# Substitutions in a minibinder against a Pallidibacillus DUF2624 protein

The target is a DUF2624 domain-containing protein from Pallidibacillus.

Target sequence: MKFLEKIINAKLNGISGKELQKFAFQFNIDVTLEQAELVSRYLKGKNIDVFNKTDRENLLKEISNIAGPETAKKVNQLFSNFVN

Starting binder sequence: MTKLEQAVELLKEEYAGDNEEHRQEIESFADKQLEKMIEAAAKDKKSEEYQRAFNNLSILFFLASKGGDFSDEQEDLLKVVDKKAKKLKKKQQ

A model of the two together, with the target as the first chain:
Amino acid sequence: MKFLEKIINAKLNGISGKELQKFAFQFNIDVTLEQAELVSRYLKGKNIDVFNKTDRENLLKEISNIAGPETAKKVNQLFSNFVN
Amino acid sequence: MTKLEQAVELLKEEYAGDNEEHRQEIESFADKQLEKMIEAAAKDKKSEEYQRAFNNLSILFFLASKGGDFSDEQEDLLKVVDKKAKKLKKKQQ
């Protein structure tokens, strides 16, 4: 799983707002382009590891501030289920 | 060749290259999730197990995608799983 985690982190840390909005939609997570662009800006340059508990919690707090707590819950469910 | 198989091959070539351990990790993850999805589909397609496996395989489609749209890949996956789940149900009867 470590190699796949590296690929996922690399993809997320380089993702554009437009690309992020499209991916969110395909996982039934509806965000505006403006919200997706803000999340993308947060991700860029930070080398976030979404499989690290602290990094993930900080990301989810930021997503909740940008797009609301329901969106953050859906994102948490997606990544929580991946490791299982 | 299914769309899942195509995605797995693309990920192996693009990210793993000649590293057999990395290639095996990608392939083993896809195989395990596909098996889970088929088993869940044979019982209850509305189950959390079915949705979880579908989401995990969809992450592979996300990683393999260049434009972010993998609806065709998801449709193909659903068809493949339905066929295999029907075969599994018959064997369990």
């Amino acid at each position: 799983m470590k190699f796949l985690e590296k690929i996922i982190n690399a993809k997320l840390n380089g993702i554009s707002g437009k690309e992020l909005q499209k991916f969110a939609f395909q996982f039934n997570i509806d965000v505006t382009l403006e919200q997706a662009e803000l999340v993308s800006r947060y991700l860029k340059g930070k080398n976030i590891d979404v499989f690290n508990k602290t990094d993930r919690e900080n990301l989810l707090k930021e997503i909740s501030n940008i797009a609301g707590p329901e969106t953050a819950k859906k994102v948490n469910q997606l990544f929580s289920n991946f490791v299982n | 060749m299914t769309k899942l198989e195509q995605a797995v091959e693309l990920l192996k070539e693009e990210y793993a290259g000649d590293n057999e351990e990395h290639r095996q990790e990608i392939e083993s993850f896809a195989d395990k999730q596909l098996e889970k999805m088929i088993e869940a589909a044979a019982k209850d397609k509305k189950s959390e197990e079915y949705q979880r496996a579908f989401n995990n395989l969809s992450i592979l489609f996300f990683l393999a995608s260049k434009g972010g749209d993998f609806s065709d890949e998801q449709e193909d996956l659903l068809k493949v799983v339905d066929k295999k789940a029907k075969k599994l149900k018959k064997k369990q009867q």

The structures and binding effects described here, however plausible, are computed predictions rather than measurements.

## 1. Ala53→Leu/Ile59→Met/Ser71→Ala

In binder helix 3, Ala53 has no steady target contact, while Ile59 lies against target Ile8, Phe27, Leu78 and Phe82. Binder Ser71, in helix 4, hydrogen-bonds to target Gln26. Here the substitutions raise predicted binding, and this design becomes the parent sequence.

Met59 keeps the isoleucine's partners and adds target Phe23 and Phe79. Leu53 makes no steady contact, Ala71 loses the hydrogen bond, and binder Phe70 leaves target Phe23. A flexible methionine reaching further among the aromatic rings may explain the gain, although its contribution is not isolated.

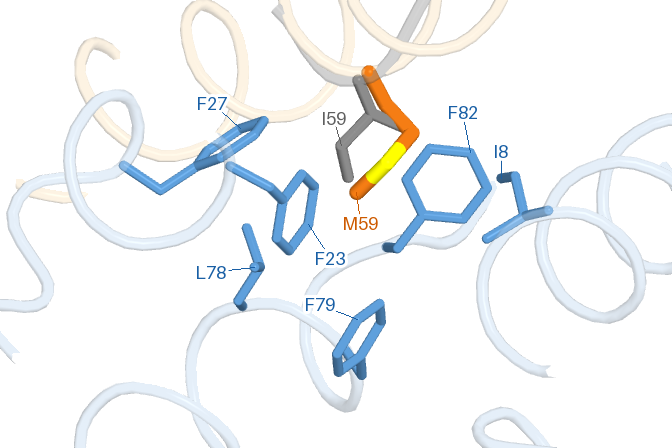
Ile59→Met with target Ile8, Phe23, Phe27, Leu78, Phe79 and Phe82, showing the old side chain in gray, the new in orange and target residues in blue. The close-ups each come from a single predicted structure, whose polar contacts are dashed; some don't hold up in repeat predictions, and the text doesn't count them.

## 2. Ser58→Asp/Phe70→Ile

Binder Ser58, in helix 3, touches target Phe27, and Phe70, in the following loop, touches target Gln26 and Phe27. With both substitutions in place, predicted binding falls.

Asp58 still meets target Phe27, but Ile70 retains only Gln26, and contacts from binder Asn55 to target Leu78 and binder Phe62 to target Leu12 disappear. A charge beside a nonpolar ring and the loss of aromatic packing could each be costly.

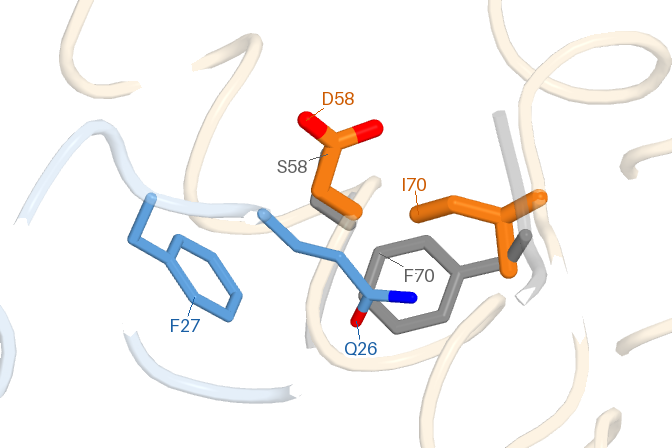
Ser58→Asp/Phe70→Ile with target Gln26 and Phe27.

## 3. Asn56→Lys/Leu60→Val

In binder helix 3, Asn56 rests against target Phe82 and Leu60 against target Leu4. This design shows a predicted loss of affinity.

Lys56 touches target Asn81 and Phe82, but the shorter Val60 has no steady partner. Binder Ile26, Phe29 and Met59 also lose target Leu4, Phe82 and Phe27, respectively, which suggests a looser hydrophobic core.

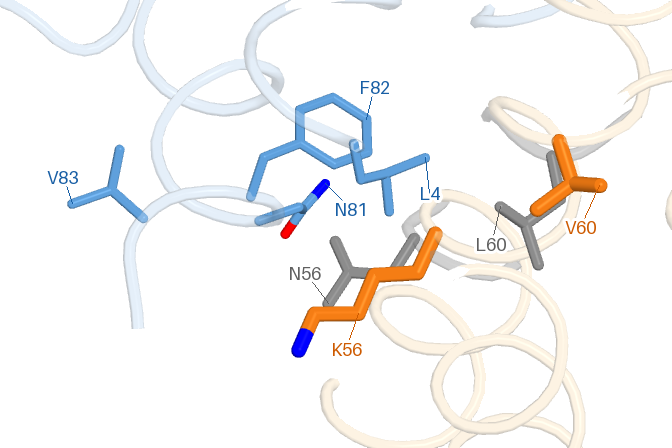
Asn56→Lys/Leu60→Val with target Leu4, Asn81, Phe82 and Val83.

## 4. Glu25→Trp/Gly67→Tyr

Glu25, in binder helix 2, hydrogen-bonds to the target backbone from Met1 to Leu4 and touches Met1 and Phe3. Binder loop residue Gly67 grazes target Lys11, Glu19 and Lys22. Against the parent sequence, the design is predicted to be far worse.

Trp25 lies against target Met1, Phe3 and Leu4 without the hydrogen bonds, and Tyr67 makes only marginal contact. The glutamate probably caps the start of the target's first helix, where exposed backbone NH groups favor a negatively charged acceptor. Tryptophan cannot fill that role.

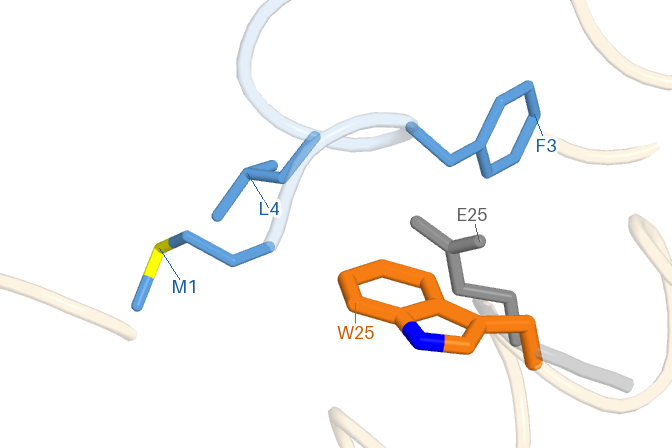
Glu25→Trp with target Met1, Phe3 and Leu4, the old binder superimposed on the new pose.

## 5. Tyr15→Asp/Phe29→Leu/Asn56→Gln

Tyr15, in binder helix 1, touches target Phe3 and Ile7. Phe29, in binder helix 2, meets target Met1, Leu4 and Phe82, sharing the last with binder Asn56. The predictions flag a large affinity loss for these substitutions.

The complex cannot be modelled reliably, so the new contacts are unknown. Removing aromatic rings from a hydrophobic surface, and replacing one with a charge, is a plausible cause.

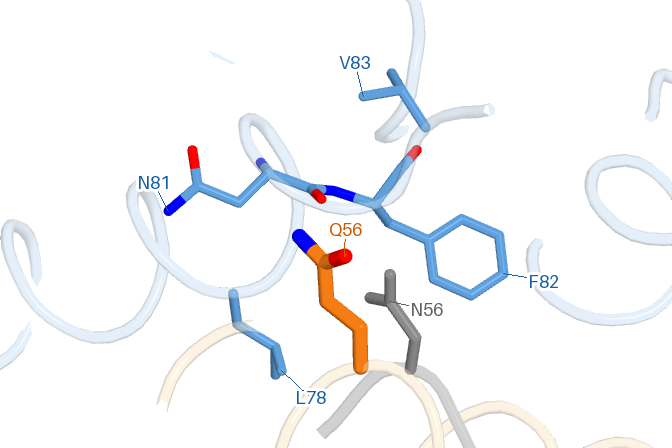
Asn56→Gln with target Leu78, Asn81, Phe82 and Val83, the variant superimposed on the parent's pose.

## 6. Glu25→Trp/Ala71→Leu

Binder Glu25 bonds to the target's N-terminal backbone, whereas Ala71 only brushes target Gln26. Here the pair sharply lowers predicted binding.

Leu71 makes fuller contact with target Gln26, but binder Asp69 loses its hydrogen bond to that residue. Trp25 touches only target Leu4. A second large loss with Trp25, alongside a different substitution, points toward the missing helix cap.

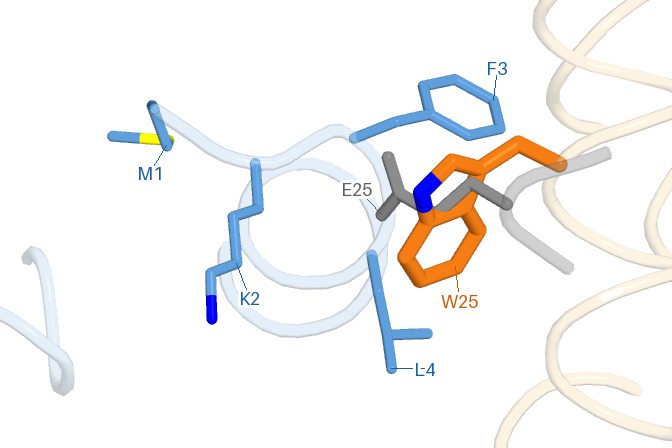
Glu25→Trp with target Met1, Lys2, Phe3 and Leu4.

## 7. Glu25→Lys/Phe70→Trp

In the parent sequence, Glu25 engages the backbone of target Met1 to Leu4, and Phe70 lies against target Gln26 and Phe27. With lysine and tryptophan in place, modelled binding falls.

Lys25 scarcely reaches target Phe3 and Leu4, and its side chain cannot accept hydrogen bonds. Trp70 keeps target Gln26 and exchanges Phe27 for Phe23. The contacts do not establish why this loss is milder than those with Trp25.

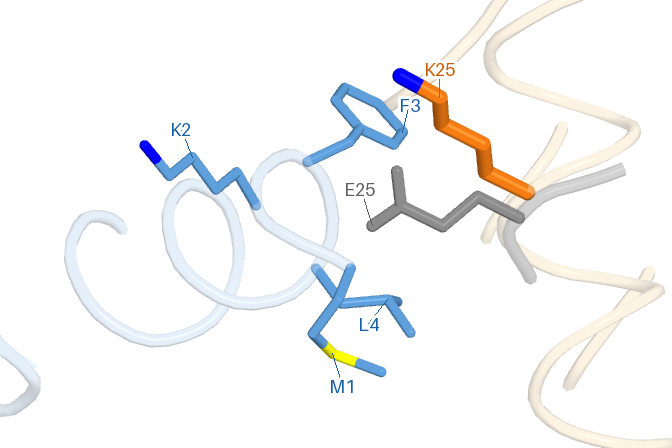
Glu25→Lys with target Met1, Lys2, Phe3 and Leu4.

## 8. Ile26→Asn/Phe70→Leu

Ile26, in binder helix 2, contacts target Phe3 and Leu4, while binder Phe70 contacts target Gln26 and Phe27. This design gives a large predicted loss of affinity.

No dependable binding arrangement emerges. A polar amide probably suits the target's nonpolar Phe3 and Leu4 poorly, although losing the ring at binder position 70 may also contribute.

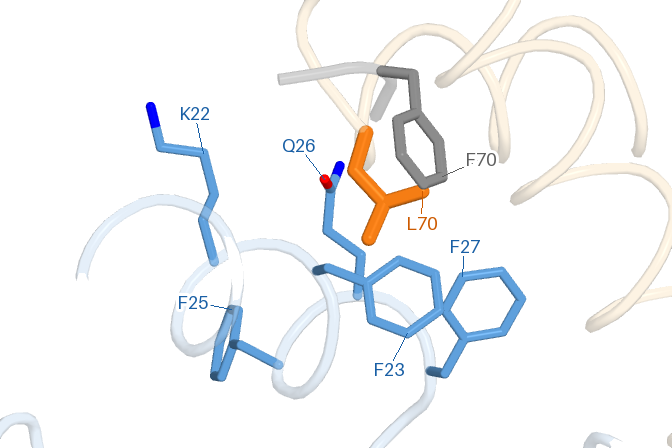
Phe70→Leu with target Lys22, Phe23, Phe25, Gln26 and Phe27, the variant superimposed on the parent's pose.

## 9. His22→Phe/Glu25→Tyr

His22 and Glu25 both touch target Phe3 from binder helix 2, with Glu25 also bonding to the surrounding backbone. Relative to the parent sequence, computed binding is far worse.

Phe22 keeps target Phe3, and Tyr25 meets Phe3 and Leu4, but the backbone hydrogen bonds vanish. Added aromatic surface apparently does not compensate for the carboxylate.

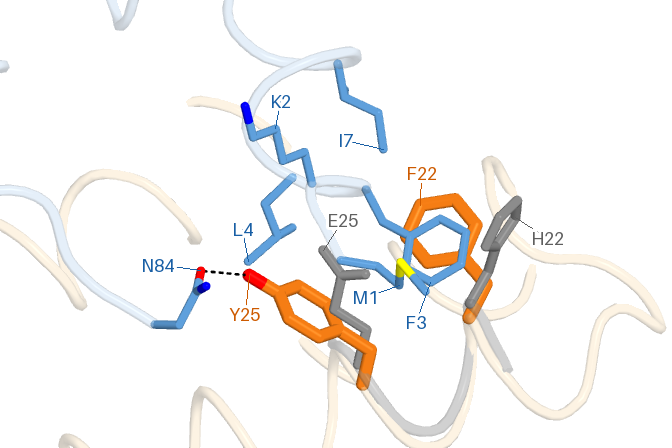
His22→Phe/Glu25→Tyr with target Met1 to Leu4, Ile7 and Asn84.

## 10. Phe62→Met

Phe62, in binder helix 3, contacts target Lys11, Leu12, Ile15 and Phe23. The predictions flag an affinity gain for this substitution, and it joins the parent sequence.

Met62 retains only target Phe23, which gains contact with binder Phe70 and loses it with binder Met59. The gain belongs to this substitution alone, yet the reduced contacts do not explain it. A flexible side chain may simply fit with less strain than a rigid ring.

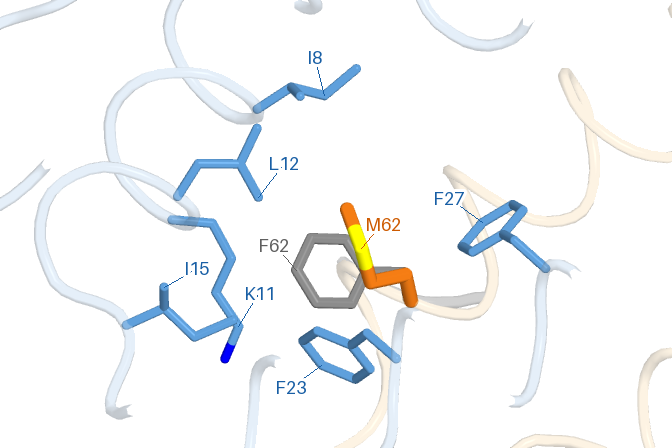
Phe62→Met with target Ile8, Lys11, Leu12, Ile15, Phe23 and Phe27.

## 11. Ile26→Leu/Leu60→Phe

Binder Ile26 touches target Phe3 and Leu4, and binder Leu60 also meets Leu4. Here the substitutions lower predicted binding.

Both new residues keep those partners. Elsewhere, binder Ala16 and Met62 gain target Phe3 and Phe27, respectively, but Glu25 loses its bond to target Met1 and Met59 leaves target Ile8. Altered shape and bulk around target Leu4 may displace neighboring interactions.

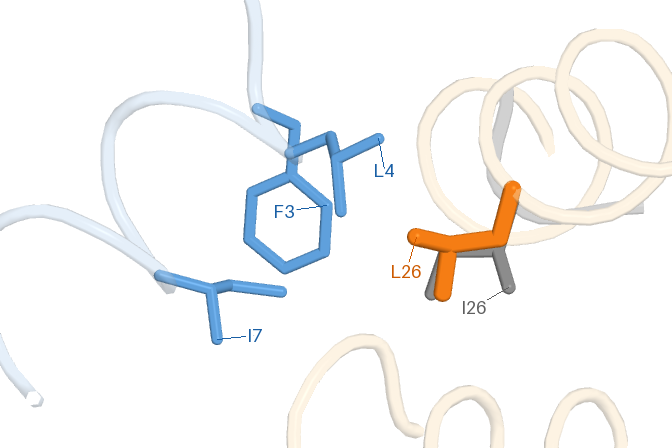
Ile26→Leu with target Phe3, Leu4 and Ile7.

## 12. Leu63→Val/Ser65→Asn

Leu63, in binder helix 3, sits against target Ile7, Ile8 and Lys11, and Ser65, in the adjoining loop, skims target Phe23. With both substitutions in place, predicted binding rises, and the design becomes the parent sequence.

Val63 keeps the leucine's partners. Asn65 rests against target Phe23 and hydrogen-bonds through its own backbone to target Lys11. Binder Met62 gains target Leu12, and binder Asp69 settles against target Gln26. The smaller valine may let the loop approach more closely, but the two effects cannot be separated.

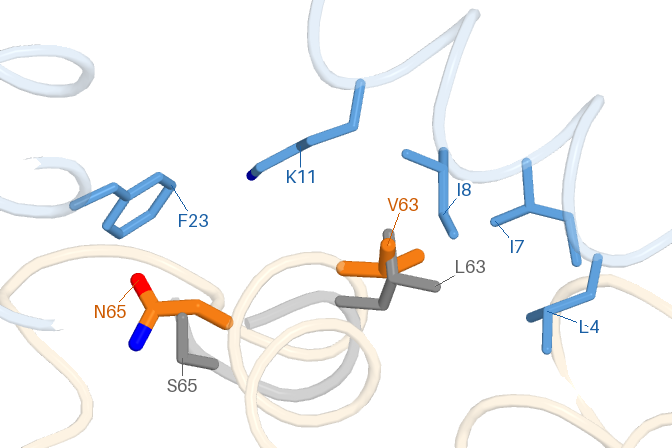
Leu63→Val/Ser65→Asn with target Leu4, Ile7, Ile8, Lys11 and Phe23.

## 13. Asn56→Val/Asp69→Ser/Phe70→Ser

Binder Asn56 now both touches target Phe82 and bonds to its backbone. In the binder loop, Asp69 meets target Gln26, and Phe70 spans target Phe23, Gln26 and Phe27. This design shows a large predicted affinity loss.

Val56 touches target Asn81 and Phe82 without the hydrogen bond. Ser69 gains a bond to target Gln26, but Ser70 hardly reaches it, and binder Met59 loses target Ile8 and Leu78. The new polar contact seems a poor exchange for the lost packing and backbone bond.

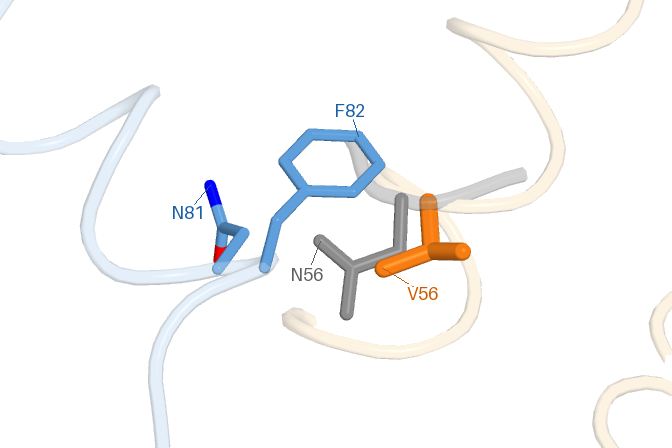
Asn56→Val with target Asn81 and Phe82.

## 14. Glu25→Val/Ser58→Val

Binder Glu25 bonds to the backbone of target Lys2, Phe3 and Leu4, and binder Ser58 touches target Phe27. Compared with the parent sequence, the design is expected to bind far worse.

Val58 preserves its contact, although binder Phe70 loses target Phe27. Val25 only grazes the target's N terminus, consistent with a side chain too short and nonpolar to cap the helix.

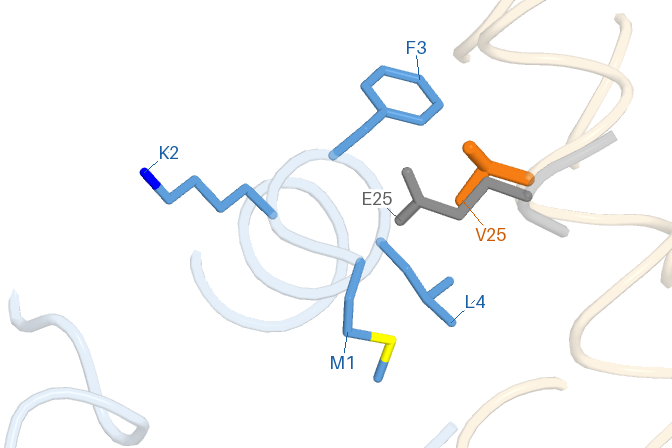
Glu25→Val with target Met1, Lys2, Phe3 and Leu4.

## 15. Ala16→Tyr/Asn55→Trp

Ala16, in binder helix 1, touches target Phe3, and Asn55, in helix 3, touches target Phe27 and Leu78. The pair is flagged for a large loss in predicted affinity.

Tyr16 adds target Ile7 and Trp55 adds target Asn28, but binder Tyr15 and Ile26 both lose target Phe3. The bulky rings may gain their contacts by crowding out existing ones.

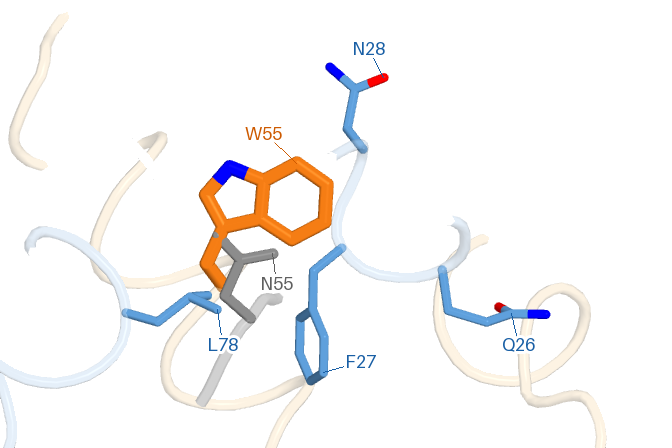
Asn55→Trp with target Gln26, Phe27, Asn28 and Leu78.

## 16. Glu25→Met/Phe70→Tyr/Ala71→Val

Binder Glu25 bonds to the target's N-terminal backbone, Phe70 covers target Phe23, Gln26 and Phe27, and Ala71 brushes target Gln26. Here the substitutions greatly lower predicted binding.

Met25 makes only glancing contact with target Phe3, Tyr70 loses target Phe27, and Val71 remains peripheral. Target Gln26 also loses its contact with binder Asp69 and its backbone bond to binder Gln74. The missing cap is again a likely cause, perhaps compounded by a disturbed loop.

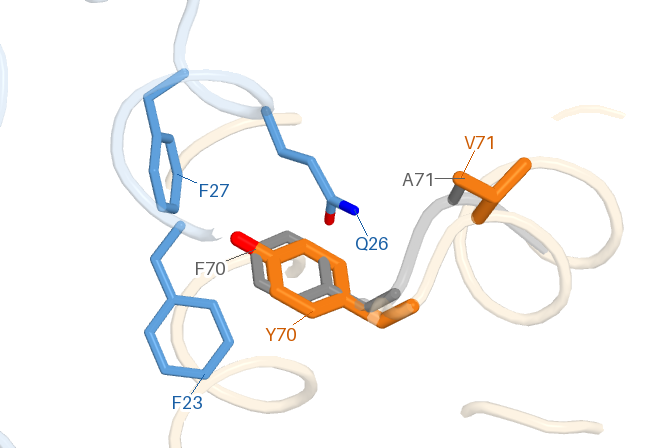
Phe70→Tyr/Ala71→Val with target Phe23, Gln26 and Phe27.

## The final design

Design 12 is the best overall, carrying Ala53→Leu/Ile59→Met/Phe62→Met/Leu63→Val/Ser65→Asn/Ser71→Ala. It is predicted to bind far better than the starting design, and its interface is modelled with confidence.

Final binder sequence: MTKLEQAVELLKEEYAGDNEEHRQEIESFADKQLEKMIEAAAKDKKSEEYQRLFNNLSMLFMVANKGGDFADEQEDLLKVVDKKAKKLKKKQQ

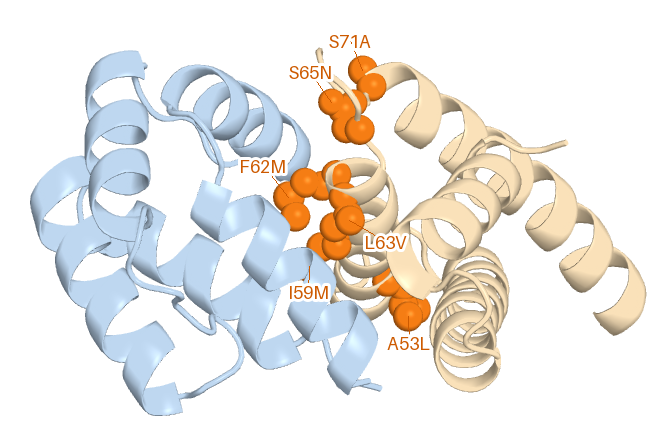
The final complex, with the target in pale blue, the binder in pale orange and side chains that differ from the start as orange spheres.

## What the predictions favor

At the start of the target's first helix, the predictions favor a carboxylate that accepts backbone hydrogen bonds, supplied by binder Glu25. Every design replacing it with Trp, Lys, Tyr, Val or Met fares worse, although each carries other substitutions too. Around it, binder Tyr15, Ala16, Ile26, Phe29 and Leu60 provide closely fitted nonpolar cover for target Phe3, Leu4 and Ile7.

Along binder helix 3, flexible or compact hydrophobic side chains appear to suit the target. Met59 reaches target Ile8, Phe27, Leu78, Phe79 and Phe82, Met62 meets target Leu12 and Phe23, and Val63 meets target Ile7, Ile8 and Lys11. Only the benefit of Met62 is shown in isolation.

At the edges, the favored design uses Asn56 to bond to the backbone of target Phe82, the Asn65 backbone to bond to target Lys11, and Gln74 to bond to target Gln26. Its Phe70 ring covers target Phe23, Gln26 and Phe27.

The predictions disfavor designs that remove the cap, put polar residues at binder positions 15, 26 or 70, place a charge at 58, or add large rings at 16, 55 or 60, with the caution that all these changes occur in combination. Overall, they favor good fit and preserved backbone hydrogen bonds over additional contact alone.